The starting design is a 63-residue minibinder that lays a helix and part of a sheet against its target, a pyridoxamine 5'-phosphate oxidase N-terminal domain-containing protein from Actinomycetes. Every structure and outcome here is predicted by computer, with nothing measured in a lab.

Target sequence: MTRMGAENFVALTTFKRDGSAVSVPMWIARDDDRLVVWTPADSWKVKRVRRDPRVEMRPCSRTGKFAAGAPVLKGTAAVIDEPGYVSRAAALIKNKYGLQFRVITLLEALLAGGRKPRVALQISPSE

Starting binder: GLRFAASQRIRDYDVTIYSFRKPSGEKMYLVVIEHKGKRYAFATPAKPKMVLELVAMSLNDDN

Predicted complex (target, then binder):
Amino acid sequence: MTRMGAENFVALTTFKRDGSAVSVPMWIARDDDRLVVWTPADSWKVKRVRRDPRVEMRPCSRTGKFAAGAPVLKGTAAVIDEPGYVSRAAALIKNKYGLQFRVITLLEALLAGGRKPRVALQISPSE
Amino acid sequence: GLRFAASQRIRDYDVTIYSFRKPSGEKMYLVVIEHKGKRYAFATPAKPKMVLELVAMSLNDDN
Repeated sequence: MTRMGAENFVALTTFKRDGSAVSVPMWIARDDDRLVVWTPADSWKVKRVRRDPRVEMRPCSRTGKFAAGAPVLKGTAAVIDEPGYVSRAAALIKNKYGLQFRVITLLEALLAGGRKPRVALQISPSE
Repeated sequence: GLRFAASQRIRDYDVTIYSFRKPSGEKMYLVVIEHKGKRYAFATPAKPKMVLELVAMSLNDDN
């Protein structure tokens, strides 16, 4: 059940108020029996999850392309902004992605004029 | 010592990457990004394809 946490990228689907879906390739990590996403606090996906916690995940390429027959995992996401858990989420992502994590954080610091505050999306898979 | 490796325009960012070797012999990449008249540069062991994909991902993270 935690196989999704081993994927390099997952397309994380969140839902707009009108019910339409938005899918974005995301880094993903396992935290025990849950999955975690580490993402800017002011992003649209966070706003969408706060209103509608339903999420779907599907393995994808870095650019969001799906393999034929790629499974869809449904779940619910909780937005967690507690600093200790956000640090844990960042550590899980850093440990999994290594050099890529260092490059992304450097790009954010240079291009955005400083790091953006981030939150964790803790995803509990559903049946 | 800089050798051109790759370039790509991603949205309104112009990314140019050069390769070079440190005195230790380690291969490195110099990434230069230009946007709205500003220039940013950094060195990384990350290969050009990875860097370009990470720039694109960084710019899409707001969705």

The binder's strands bring Tyr13, Ile33, Tyr40 and Phe42 against a greasy helical patch formed by target Leu106, Leu107, Leu110 and Leu111. From the binder's helix, Leu54 and Met57 meet target Ile104, while Glu53 and Asp61 form salt bridges with target Arg62 and Lys45, respectively. Each variant is made from the best design so far, called the reference, and compared with it.

## Met57Phe and Asp61Glu

The variant with Met57Phe and Asp61Glu shows a large gain in predicted affinity. On the binder's helix, Phe57 keeps methionine's contacts with target Phe9, Trp27 and Ile104 and adds Pro25 and Met26. Glu61 reaches target Pro40, and its salt bridge shifts from target Lys45 to Arg118. Either swap could contribute, and both enter the reference.

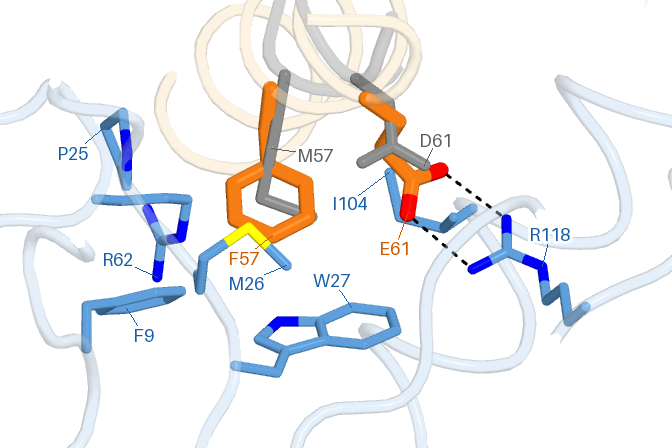
Met57Phe and Asp61Glu, with old side chains in gray, new ones in orange, and target residues including Phe9, Trp27 and Arg118 in blue. Only one of the repeated predictions is pictured each time, with dashes for its possible hydrogen bonds; some don't hold up in repeat predictions, and the text doesn't count them.

## Pro45Tyr

Computed binding is weaker for Pro45Tyr. This loop proline rests against target Leu99, which tyrosine hardly reaches despite its size. Proline's rigidity may also help shape the loop.

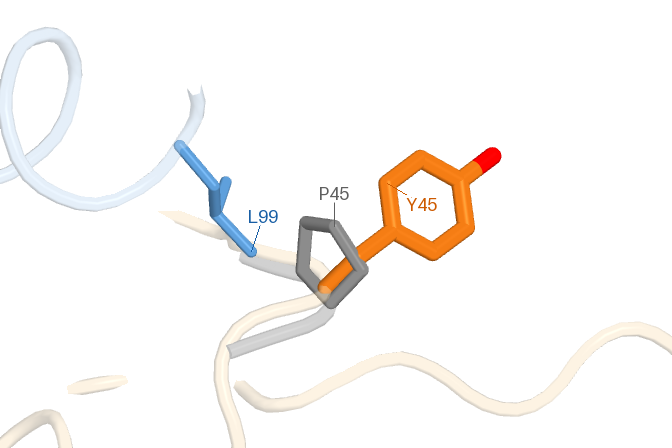
Pro45Tyr beside target Leu99.

## Glu61Asp

Between Glu61Asp and the reference, the predicted binding advantage goes to the reference. Aspartate keeps the same partners, including target Arg118, although binder Leu54 loses target Arg62. This reversal shows that glutamate contributes in its own right, perhaps because its extra reach allows better geometry.

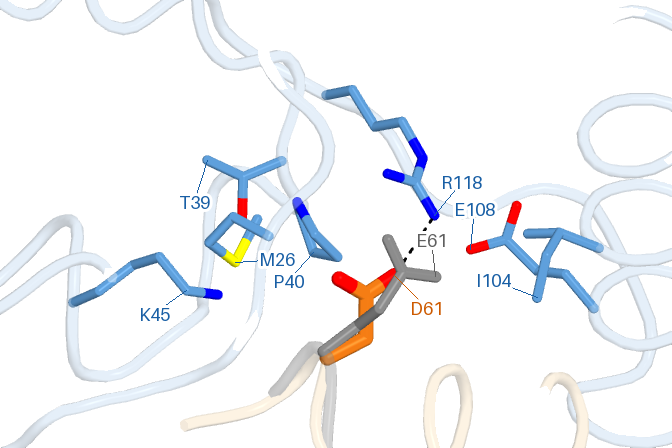
Glu61Asp near target Pro40, Lys45, Glu108 and Arg118.

## Ser58Tyr

Ser58Tyr is predicted to yield a tighter binder. The small helix serine only grazes target Ile104 and Leu107, whereas tyrosine lies against both, along with target Glu108 and Leu111. The ring probably covers greasy surface that serine leaves open. Tyr58 joins the reference.

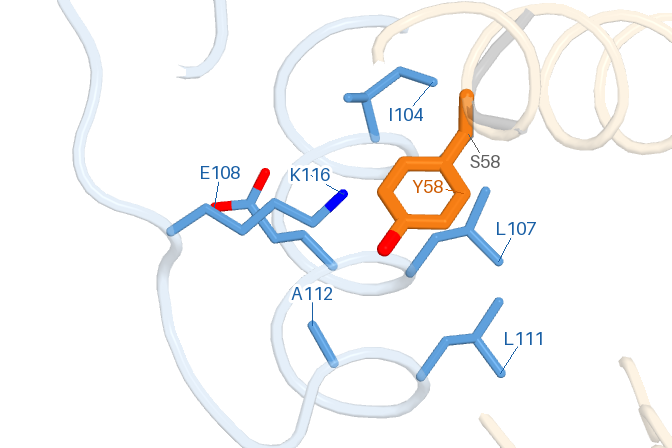
Ser58Tyr with target Ile104, Leu107, Glu108 and Leu111.

## Asn63Phe

The Asn63Phe variant loses predicted affinity. At the binder's tail, Asn63 makes backbone hydrogen bonds with target Lys45 and Arg48. Phenylalanine trades them for contact with target Trp27 and Ile104, and binder Glu53 loses its salt bridge. The new packing apparently fails to repay those losses.

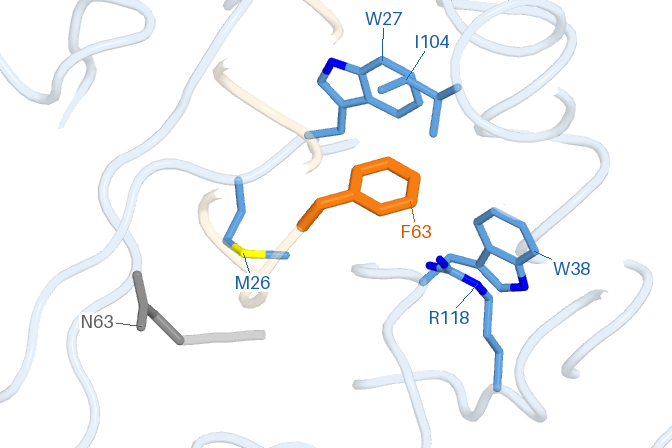
Asn63Phe near target Trp27 and Ile104, with the old binder laid onto the new pose.

## Ala46Leu and Tyr58Asn

For Ala46Leu with Tyr58Asn, the computed result is weaker binding. In the loop, Leu46 extends alanine's contact with target Leu99 to Gln100 and Val103. Asn58, however, retains only target Leu107 among tyrosine's partners. Losing the ring is a likely cost, though neither swap is isolated.

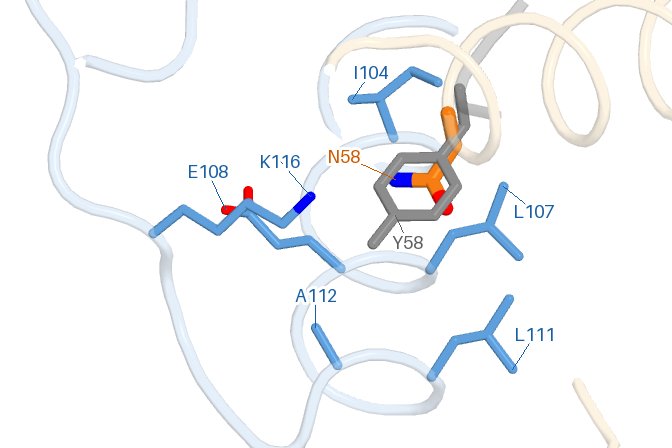
Tyr58Asn facing target Ile104, Leu107 and Leu111.

## Ala41Gln and Glu53Val

Ala41Gln with Glu53Val roughly ties the reference in predicted binding. Strand position 41 only brushes target Leu110 with either side chain. Val53 still leans on target Arg62 but gives up the salt bridge and the contact with target Thr63, suggesting that this charge pair is dispensable.

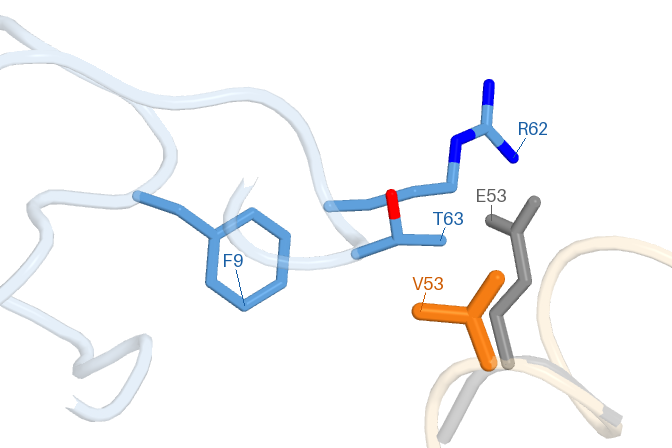
Glu53Val beside target Phe9, Arg62 and Thr63.

## Glu53Trp and Tyr58Ile

Applied together, Glu53Trp and Tyr58Ile are expected to yield a much looser binder. Trp53 exchanges the salt bridge for a hydrogen bond to the backbone of target Arg62 and reaches target Phe9 and Trp27. It may displace binder Phe57, which loses target Phe9 and Pro25. Meanwhile, Ile58 falls short of target Leu111, so either swap could be responsible.

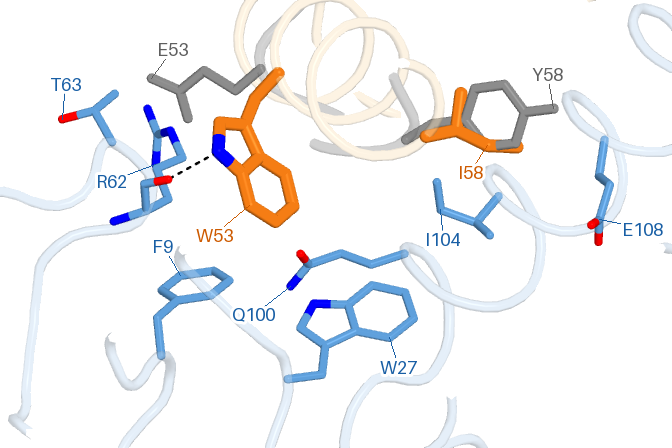
Glu53Trp and Tyr58Ile among target Phe9, Trp27, Arg62 and Ile104.

## Ala41Leu and Leu54Ile

The variant carrying Ala41Leu and Leu54Ile drops in predicted affinity. Position 41 stays at the fringe, near target Leu110. Ile54 holds target Gln100, Val103 and Ile104 but loses Arg62, and binder Pro45, Glu53 and Phe57 shed contacts too. Branching nearer the backbone may suit this helix site less well.

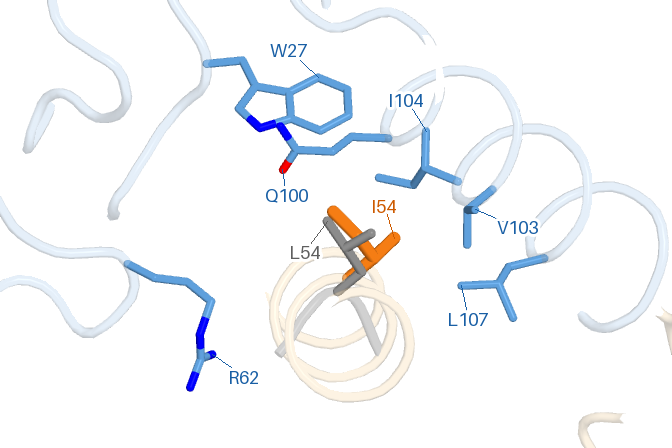
Leu54Ile with target Arg62, Gln100, Val103 and Ile104.

## Leu54Phe

Binding computed for Leu54Phe is far weaker. The ring touches the same target residues as leucine, but binder Pro45 and Ala46 come away from target Leu99, and binder Tyr13 from target Leu111. The extra bulk may change how the binder sits, at a cost that a new hydrogen bond from Tyr58 to target Lys116 does not cover.

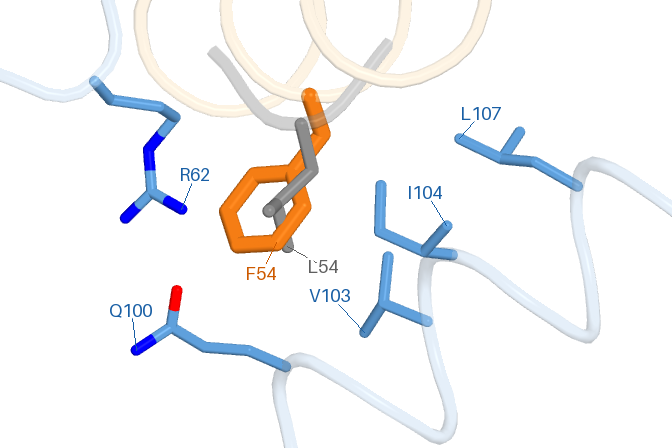
Leu54Phe amid target Arg62, Gln100, Val103 and Ile104.

## Val55Phe and Glu61Gln

Against the reference, Val55Phe with Glu61Gln comes out about even in modelled binding. On the helix, Phe55 keeps target Leu107 and adds Leu111, while binder Tyr58 loses target Leu107. Gln61 forfeits the salt bridge to target Arg118, but removes a like charge near target Glu108 and hydrogen bonds to the backbone of target Pro25. These trades may cancel.

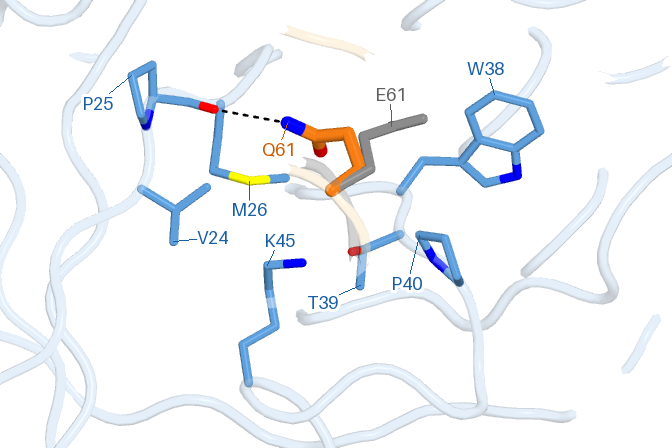
Glu61Gln near target Pro25, Met26, Pro40 and Lys45.

## Ala46Lys and Tyr58Lys

Ala46Lys and Tyr58Lys are predicted to make a far looser binder. With Lys46, the binder's loop loses its hold on target Leu99. Lys58 forms a salt bridge with target Glu108, but loses target Leu111 and sits near the target's positive Lys116 and Arg118. Lost packing and repulsion plausibly outweigh the new pairing.

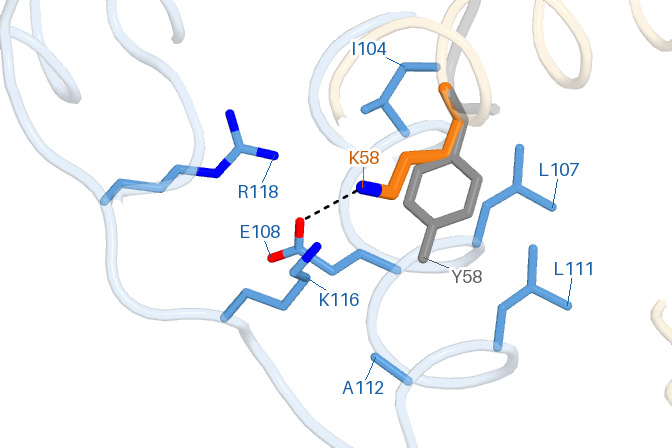
Tyr58Lys with target Glu108, Leu111, Lys116 and Arg118.

## Glu61Tyr

The Glu61Tyr variant brings a loss of predicted affinity. Tyrosine keeps target Pro40 and Lys45 and adds Ile104, but cannot form the salt bridge to target Arg118. Since glutamine appears tolerated without that bridge, the ring's bulk may be the problem.

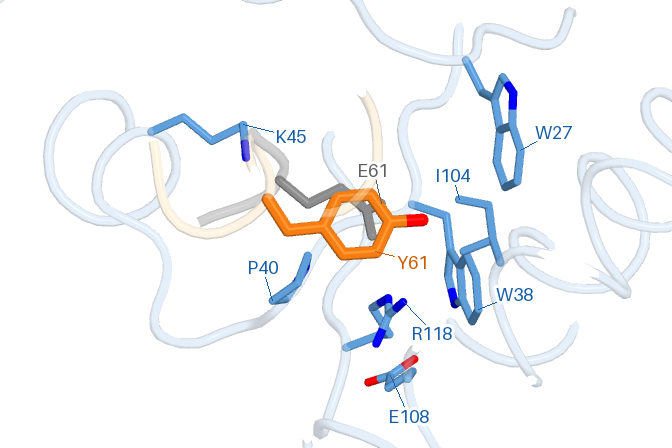
Glu61Tyr among target Pro40, Lys45, Ile104 and Arg118.

## Glu53Arg and Phe57Trp

For Glu53Arg with Phe57Trp, computed binding weakens. Arg53 puts a positive charge beside target Arg62, where glutamate offers attraction. Trp57 preserves phenylalanine's contacts and adds a hydrogen bond to the backbone of target Pro25. Repulsion is a reasonable suspect, though the larger ring may also cost something.

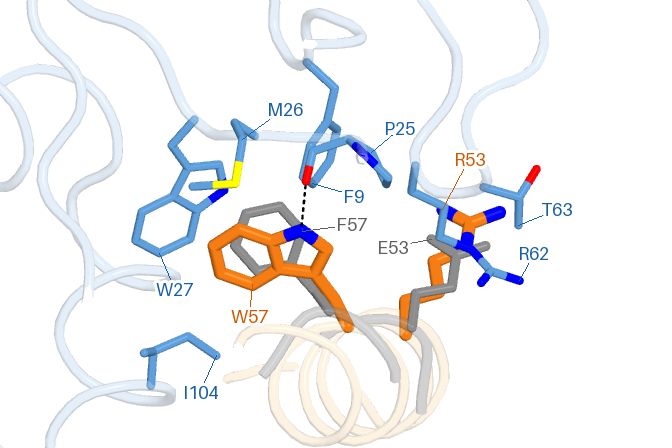
Glu53Arg and Phe57Trp near target Phe9, Pro25, Trp27 and Arg62.

## Glu61Gln and Asp62Tyr

Glu61Gln with Asp62Tyr is about level with the reference in predicted binding. The salt bridges to target Arg118 and Lys116 disappear. In exchange, Gln61 touches target Met26, and the tail's Tyr62 lies against target Pro40, Asp42 and Lys116. Its backbone hydrogen bond with target Trp44 survives, and may matter more than the charge.

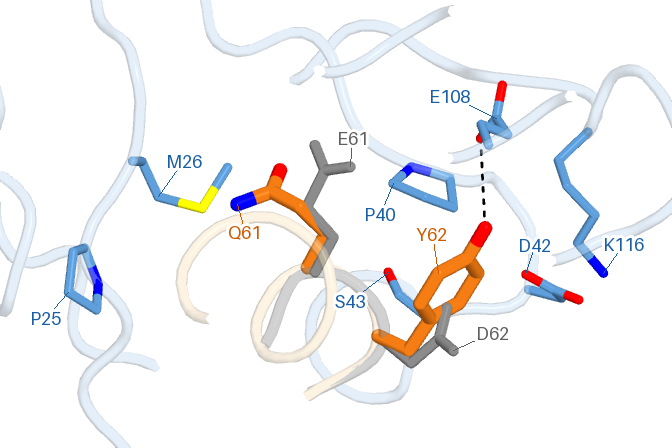
Glu61Gln and Asp62Tyr with target Met26, Pro40, Asp42 and Lys116.

## Leu54Tyr and Phe57Met

Leu54Tyr and Phe57Met together yield a much looser binder in the prediction. Tyr54 leaves target Val103 and reaches target Phe9 and Trp27, while Met57 lacks phenylalanine's contacts with target Pro25 and Ile104. Crowding at one site and thinner packing at the other could both contribute.

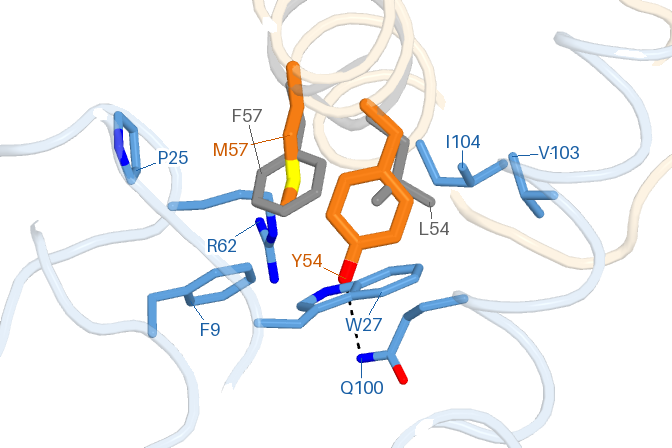
Leu54Tyr and Phe57Met facing target Phe9, Pro25, Trp27 and Ile104.

## Tyr58Asn and Asn63Tyr

Predicted affinity falls for the variant with Tyr58Asn and Asn63Tyr. Tyr63 preserves the tail's backbone hydrogen bonds with target Lys45 and Arg48. Asn58 again touches only target Leu107, which points toward the missing ring without proving it is the cause.

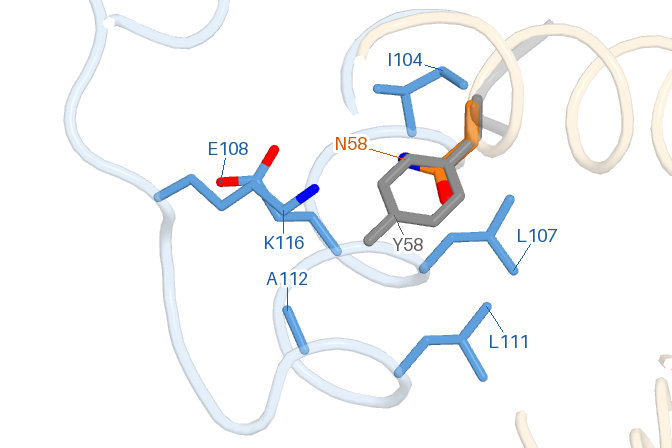
Tyr58Asn beside target Ile104, Leu107, Glu108 and Leu111.

## Asn60Met

Asn60Met versus the reference is roughly a tie in predicted binding. Near the helix end, asparagine skims target Val24, while methionine settles against it and target Pro25. Binder Tyr58 loses target Ile104, possibly offsetting the added contact. The reference stays as it is.

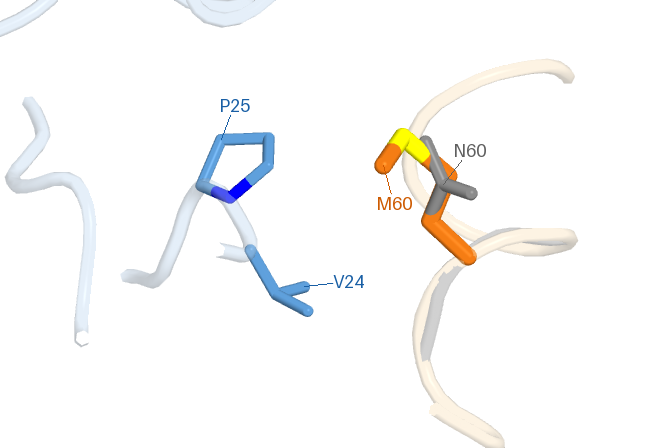
Asn60Met next to target Val24 and Pro25.

## What this target wants

The best design carries Met57Phe, Ser58Tyr and Asp61Glu. It is predicted to bind far better than the start, with a confidently modelled interface.

Final binder: GLRFAASQRIRDYDVTIYSFRKPSGEKMYLVVIEHKGKRYAFATPAKPKMVLELVAFYLNEDN

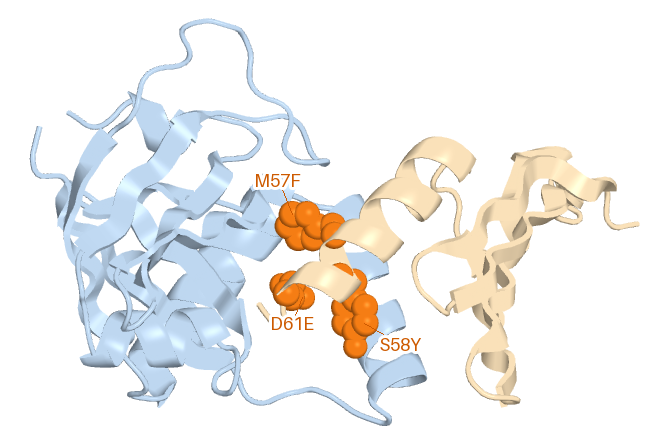
The final complex, with the target in pale blue, the binder in pale orange and the changed side chains as orange spheres.

The predictions favor a binder helix with closely fitted hydrophobic side chains: leucine at 54 against target Val103 and Ile104, phenylalanine at 57 against target Phe9 and Trp27, and tyrosine at 58 spanning target Ile104 to Leu111. Around them, the sheet's aromatics cover the target's leucine patch, Pro45 and Ala46 hold target Leu99, and the tail makes backbone hydrogen bonds. At binder position 61, glutamate does better than aspartate or tyrosine, and glutamine appears acceptable in paired swaps.

The predictions disfavor aromatic rings at binder position 54, tyrosine at 45 and phenylalanine at 63. Paired swaps also argue, less directly, against removing the ring at 58 or placing positive charges near target Arg62, Lys116 and Arg118. Individual salt bridges look negotiable, and added contacts seem most useful when they leave the existing packing in place.